# Mutating an antibody Fv against a mosquito cystatin-like protein

The target was a putative cystatin-like protein from *Aedes albopictus*: MDGAPEPVRVGGVNPMENLETEHHDFIKAALEQSKTHAGRKYKIVRATQQVVAGSLHTFYIVFEDDETQQEYKITAWSRPWLQDKGEGLKLTFDKHEKK

The starting Fv, numbered sequentially along each chain, was: VH: QVQLVQSGAEVKKPGSSVKVSCKASGYTLTDHLLHWVRQAPGQGLEWIGYIFPLFDSTEYNQKFKDKATITADESTNTAYMELSSLRSEDTAVYYCARQENYIDYWGQGTLVTVSS VL: DIQMTQSPSTLSASVGDRVTITCSASSSLNYLHWYQQKPGKAPKLLIYTNDKLMSGVPARFSGSGSGTEFTLTISSLQPDDFATYYCHQNFYAPLTFGQGTKVEVK

Predicted starting complex, target first:
Amino acid sequence: MDGAPEPVRVGGVNPMENLETEHHDFIKAALEQSKTHAGRKYKIVRATQQVVAGSLHTFYIVFEDDETQQEYKITAWSRPWLQDKGEGLKLTFDKHEKK
Amino acid sequence: QVQLVQSGAEVKKPGSSVKVSCKASGYTLTDHLLHWVRQAPGQGLEWIGYIFPLFDSTEYNQKFKDKATITADESTNTAYMELSSLRSEDTAVYYCARQENYIDYWGQGTLVTVSS
Amino acid sequence: DIQMTQSPSTLSASVGDRVTITCSASSSLNYLHWYQQKPGKAPKLLIYTNDKLMSGVPARFSGSGSGTEFTLTISSLQPDDFATYYCHQNFYAPLTFGQGTKVEVK
Repeated sequence: MDGAPEPVRVGGVNPMENLETEHHDFIKAALEQSKTHAGRKYKIVRATQQVVAGSLHTFYIVFEDDETQQEYKITAWSRPWLQDKGEGLKLTFDKHEKK
Repeated sequence: QVQLVQSGAEVKKPGSSVKVSCKASGYTLTDHLLHWVRQAPGQGLEWIGYIFPLFDSTEYNQKFKDKATITADESTNTAYMELSSLRSEDTAVYYCARQENYIDYWGQGTLVTVSS
Repeated sequence: DIQMTQSPSTLSASVGDRVTITCSASSSLNYLHWYQQKPGKAPKLLIYTNDKLMSGVPARFSGSGSGTEFTLTISSLQPDDFATYYCHQNFYAPLTFGQGTKVEVK
């Protein structure tokens, strides 16, 4: 069940080496906003990127200390032209229910 | 089978307002950017703005920030654009359009004609 | 804001001609798309992300370029190809289109 993140296939570019560094920063920021999950160790199960106004990244993670291996979905919306206003990154964090 | 169906053509007098609807089917409006784009007669495409309901966010082209108001009603899966203080220069076809990695689906367009 | 300038603005051509349309961006872009529009219809996506052909688009259409300079090519113009073509960038707000290139019968 362990695999590399799924690359974006619809028009996106997803450089693998920058993927883990930049995406970990997004994930850590989302966990900090959750407060209850701040600093928890996690593994990225899969990730996607979309070109929107800016970039939209979706990460599916599991926490390493969770024996149930519950997947969580993190969405990070980066709009670099809004960084100066403090609105350059918007994040969501939710449980992911497989269908 | 994604579809965007817009409200019908409008004829308006200068100084009035109009609200154009864009009903989405085949997907959930919440999860995508929805854009409004205009095309004046014989002219090119101009981006007006978008709404991203997932993040409760809008952005506008500065040219239209005091002209257009974009909203969404997630319960009816419908986006709206209201144009205020209409002038003859606002005569155009107005499109709604969905974006994933690119704008992939367009509404049929709504002609708004502003004349005295 | 990223300005995109297409060249030429109007192009007269005959069936069978090779047609080349260029798009110059005021800043470097990673993602540029090409749309075709016929009168009275919404635009239709032809090429996404510089050079990737949309499903159902004839192979005579191709895209190339990177950075600030991009090209749409029609290798052998067909009657169905007389239309207006727009380049489009969708990464930076405000989103922008080129002014359009009308390809018309010579």

All structures and binding outcomes here were computed, with no affinity measurements behind them.

## The heavy-chain CDR-H3 and CDR-H2 loops

The first variant carried heavy-chain Q99I in CDR-H3, where Gln99 hydrogen-bonded to the backbone of target Val51 and rested against target Val52. It was predicted to bind better and became the template, the design on which further mutations were made. Ile99 only grazed Val52, but the pose shifted, bringing heavy-chain Leu33, Asn101 and Tyr102 against target Trp77, Val51 and Pro5, respectively. The benefit probably came from this reseating of the Fv.

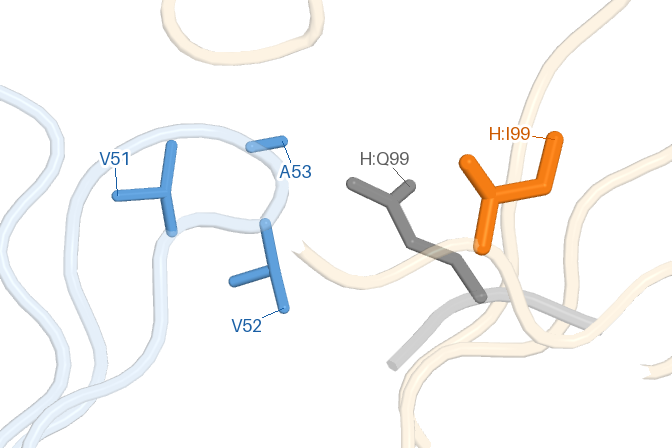
Heavy-chain Q99I is shown with the old side chain in gray, the new one in orange, and target Val51, Val52 and Ala53 in blue. Here and below, any dashes link polar atoms that lie close in one sampled model; the text goes by what most predictions agree on, which may be fewer bonds.

In CDR-H2, heavy-chain L54K replaced a leucine that lay against target Thr92. Predicted binding was essentially unchanged, and the template kept leucine. Lysine preserved the contact, presumably through its hydrocarbon stem, and its proximity to the like-charged target Lys73 carried no evident net cost.

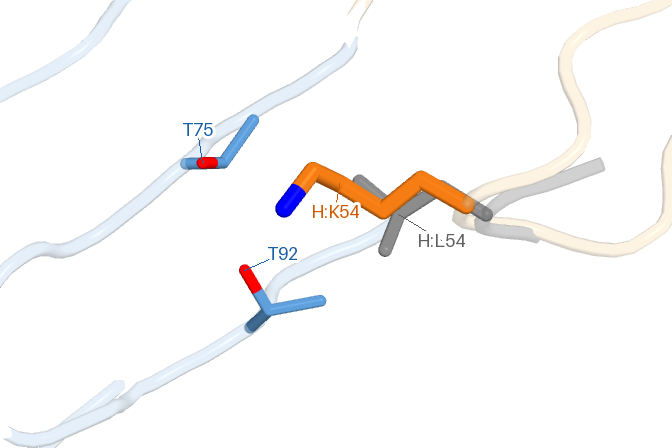
Heavy-chain L54K appears beside target Thr75 and Thr92.

Heavy-chain I99G removed the side chain that grazed target Val52. Computed binding went down sharply, so Ile99 stayed. Contact with Val52 remained marginal, but the pose moved again: heavy-chain Asn101 lost its packing with target Val51, and heavy-chain Tyr102 its contacts with target Pro5 and Glu6. A substantial side chain here may brace the loop in a way that flexible glycine cannot.

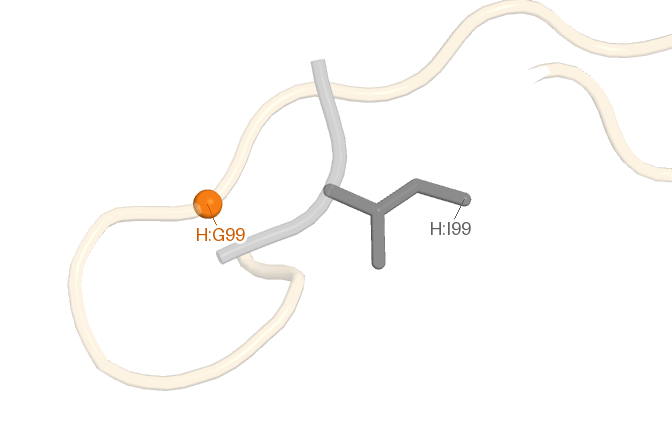
Heavy-chain I99G is shown with no target residue near enough to draw.

## Around target Gln50, Val51 and Val52

Light-chain N90H changed a CDR-L3 asparagine that touched target Val51 and hydrogen-bonded to its backbone. Predicted binding was stronger, and this variant became the template. His90 kept both interactions and also reached target Val52. Elsewhere, heavy-chain Glu100 gained a hydrogen bond to target Gln50, while light-chain Leu95 eased away from target Ala53. Fuller coverage of the two nonpolar valines by the ring was a plausible source of the gain.

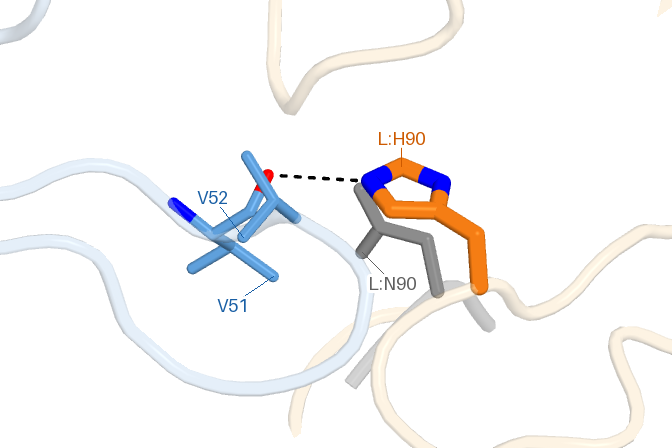
Light-chain N90H is drawn with target Val51 and Val52.

Heavy-chain E100D shortened the CDR-H3 glutamate that now hydrogen-bonded to target Gln50. The variant was predicted to bind more weakly and was set aside. Asp100 merely brushed target Gln50, Val51 and Val52. Since the charge was the same, the missing methylene probably left the carboxylate short of its partner.

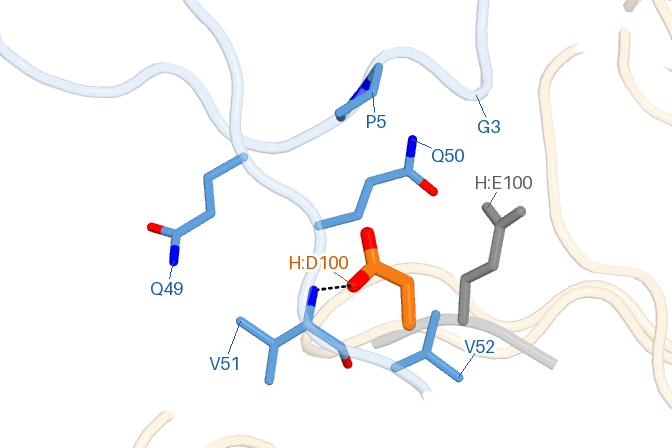
Heavy-chain E100D is shown among target residues including Gln49, Gln50, Val51 and Val52.

Light-chain Y31Q replaced a CDR-L1 tyrosine that leaned on target Val51. Computed binding went down, and tyrosine was retained. Gln31 still touched Val51, so the contacts alone did not explain the loss, although a flexible amide may cover a valine less well than a flat ring does.

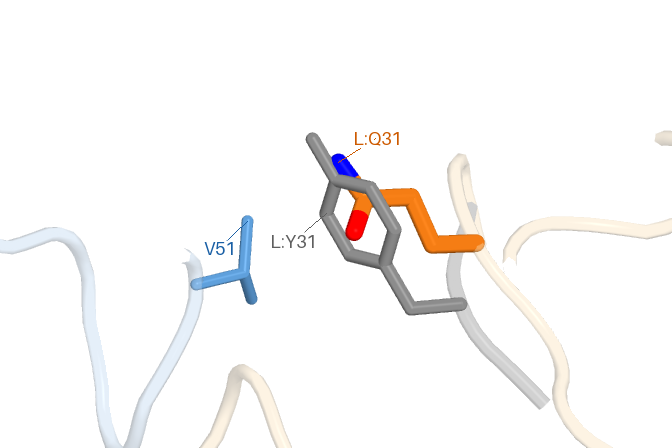
Light-chain Y31Q appears next to target Val51.

## Around target Trp77 and Trp81

Light-chain L95F enlarged a CDR-L3 leucine that only just reached target Ala53. This variant was predicted to bind worse and was dropped. Phe95 settled against target Ala53 and Trp81, and backbone hydrogen bonds to target Val51 and Val52 appeared elsewhere, but light-chain Tyr92 lost its contact with Trp81. The ring may have disturbed a better arrangement, at a cost the added contacts did not repay.

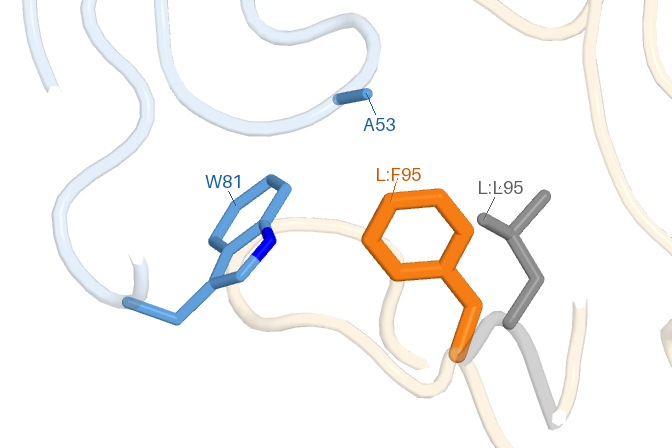
Light-chain L95F is shown with target Ala53 and Trp81.

Heavy-chain S57W put tryptophan in place of a small CDR-H2 serine that touched target Trp77. Predicted binding was weaker, so serine remained. Trp57 spread across target Trp77, Arg79, Glu87 and Lys90. However, the hydrogen bonds from heavy-chain Glu59 to target Trp81 and from heavy-chain Glu100 to target Gln50 disappeared, suggesting that making room for the bulk strained other interactions.

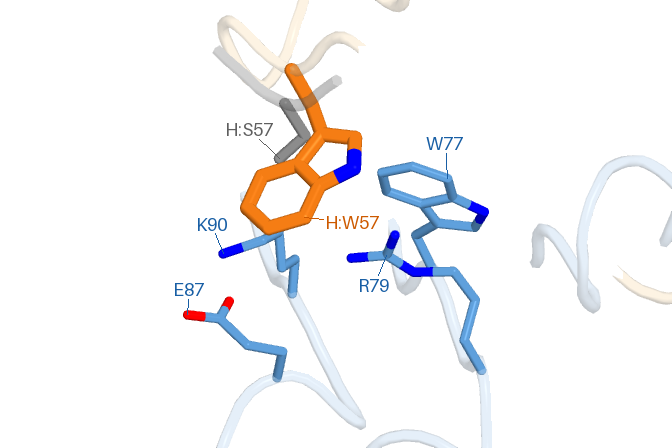
Heavy-chain S57W is drawn with target Trp77, Arg79, Glu87 and Lys90.

Nearby, heavy-chain F52E exchanged a phenylalanine lying against target Leu56 and Trp77 for glutamate. The variant was predicted to bind far worse and was discarded. Its pose was too uncertain for contacts to be assigned. Most likely this hydrophobic patch needed a nonpolar partner, since burying a carboxylate strips it of water at a high energetic price.

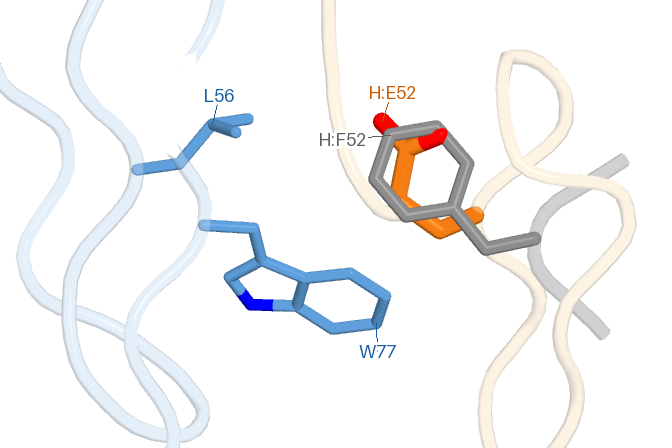
Heavy-chain F52E appears with target Leu56 and Trp77.

## Heavy-chain CDR-H1 and CDR-H2

Heavy-chain G26K altered a CDR-H1 glycine that had no consistent contact with the target. Computed binding stayed about level, and the mutation was not kept. Lys26 found no lasting partner either, probably because it lay outside the interface. A new hydrogen bond from heavy-chain Tyr105 to the backbone of target Met1 brought no apparent benefit.

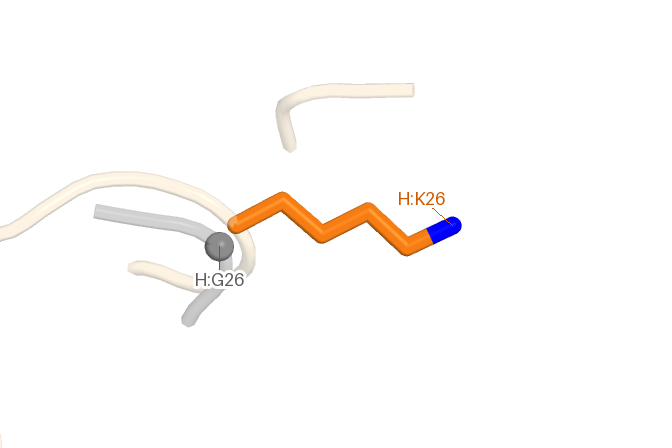
Heavy-chain G26K is shown without target residues, none being close enough.

Heavy-chain E59I replaced a CDR-H2 glutamate that formed a salt bridge with target Arg79 and both touched and hydrogen-bonded to target Trp81. Predicted binding was much weaker, and Glu59 stayed. Isoleucine made no stable target contact, and other interactions went too, including those of light-chain Ala93 with Trp81 and heavy-chain Leu33 with target Trp77. The carboxylate seemed to anchor this region by pairing with both an arginine's positive charge and a tryptophan's hydrogen-bond donor.

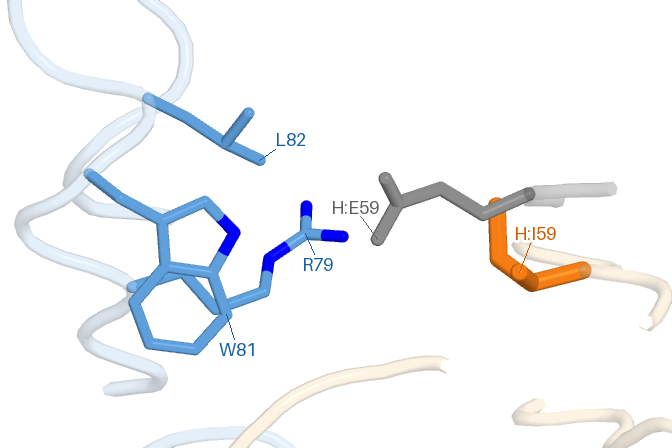
Heavy-chain E59I is drawn beside target Arg79, Trp81 and Leu82.

Heavy-chain F55Y added a hydroxyl to a ring that rested on target strand residues Thr75, Trp77, Lys90, Leu91 and Thr92. The variant was predicted to bind about as well as the template, which kept phenylalanine. Tyr55 still met all these residues, now hydrogen-bonding to Thr75, and also reached target Leu56. The new bond perhaps only offset the cost of taking the hydroxyl out of water.

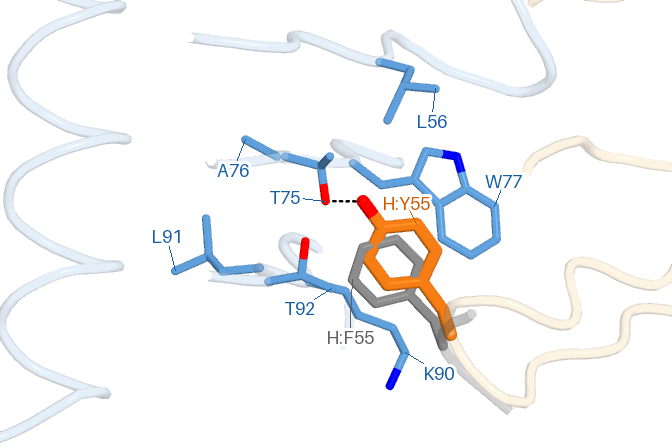
Heavy-chain F55Y is shown among target residues including Leu56, Thr75, Trp77, Lys90, Leu91 and Thr92.

## CDR-L3, the light-chain framework and CDR-H3

Light-chain H90F swapped the histidine that covered target Val51 and Val52 and hydrogen-bonded to the Val51 backbone. Computed binding went up, making this variant the template. Phe90 lay against both valines without the hydrogen bond. The progression from asparagine through histidine to phenylalanine suggested that nonpolar coverage mattered more here than that bond.

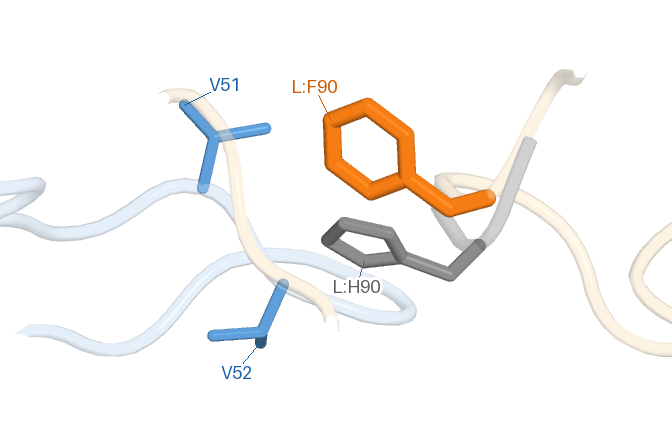
Light-chain H90F appears with target Val51 and Val52.

Light-chain Y48H changed a framework tyrosine that lacked any persistent target contact. Predicted binding hardly moved, and the template was left alone. His48 likewise held no steady contact, which probably explained the indifference.

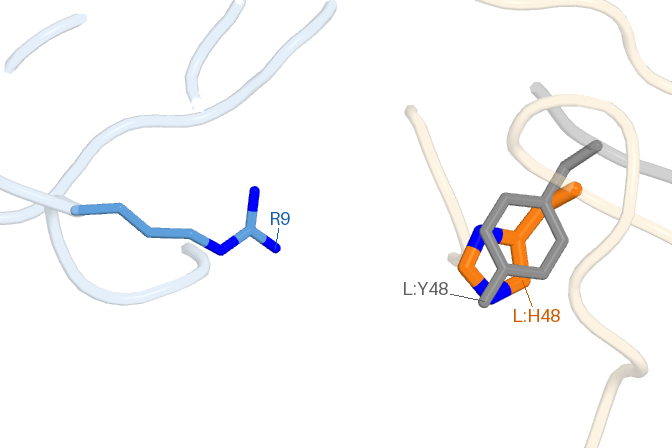
Light-chain Y48H is drawn with target Arg9.

Heavy-chain E100I replaced the glutamate that hydrogen-bonded to target Gln50 and, in this template, also touched target Val52. The variant was predicted to bind worse and was not adopted. Ile100 sat against Gln50 without the hydrogen bond, and new bonds from heavy-chain Tyr102 to the backbone of target Ala4 and Glu6 did not compensate. Together with the aspartate result, this implied that the position needed both reach and a polar tip.

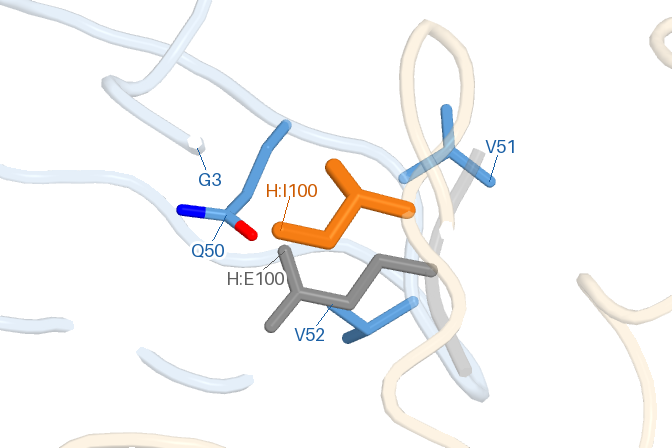
Heavy-chain E100I is shown with target Gly3, Gln50, Val51 and Val52.

## The whole interface

The best design combined heavy-chain Q99I + light-chain N90F, the latter reached by way of histidine. Its interface was modelled with confidence, and it was predicted to bind far more tightly than the starting Fv.

Its sequence was: VH: QVQLVQSGAEVKKPGSSVKVSCKASGYTLTDHLLHWVRQAPGQGLEWIGYIFPLFDSTEYNQKFKDKATITADESTNTAYMELSSLRSEDTAVYYCARIENYIDYWGQGTLVTVSS VL: DIQMTQSPSTLSASVGDRVTITCSASSSLNYLHWYQQKPGKAPKLLIYTNDKLMSGVPARFSGSGSGTEFTLTISSLQPDDFATYYCHQFFYAPLTFGQGTKVEVK

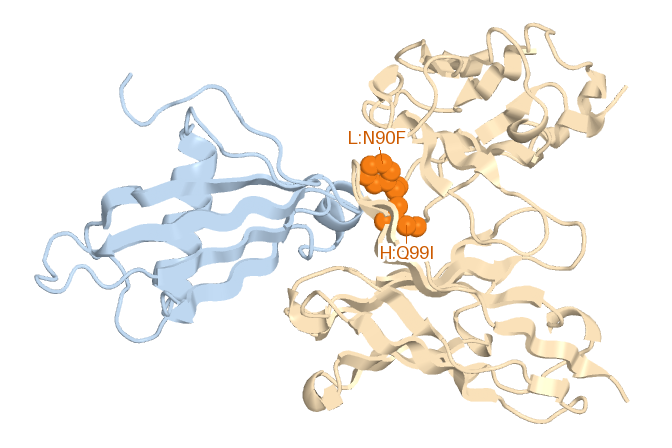
The final complex is shown with the target in pale blue, the binder in pale orange, and side chains that differ from the start as orange spheres.

Around target Val51 and Val52, the predictions favored aromatic cover from light-chain Phe90 and Tyr31. They preferred isoleucine at heavy-chain position 99, apparently for its effect on the pose, and the long, polar heavy-chain Glu100 opposite target Gln50. Around target Trp77, they favored hydrophobic heavy-chain Phe52 and small heavy-chain Ser57, and accepted either phenylalanine or tyrosine at heavy-chain position 55. Target Arg79 and Trp81 were best served by acidic heavy-chain Glu59.

The predictions argued most strongly against three heavy-chain changes: glycine at 99, a negative charge at 52 and loss of the carboxylate at 59. They also disfavored bulky rings at heavy-chain 57 and light-chain 95, even though those rings touched more of the target.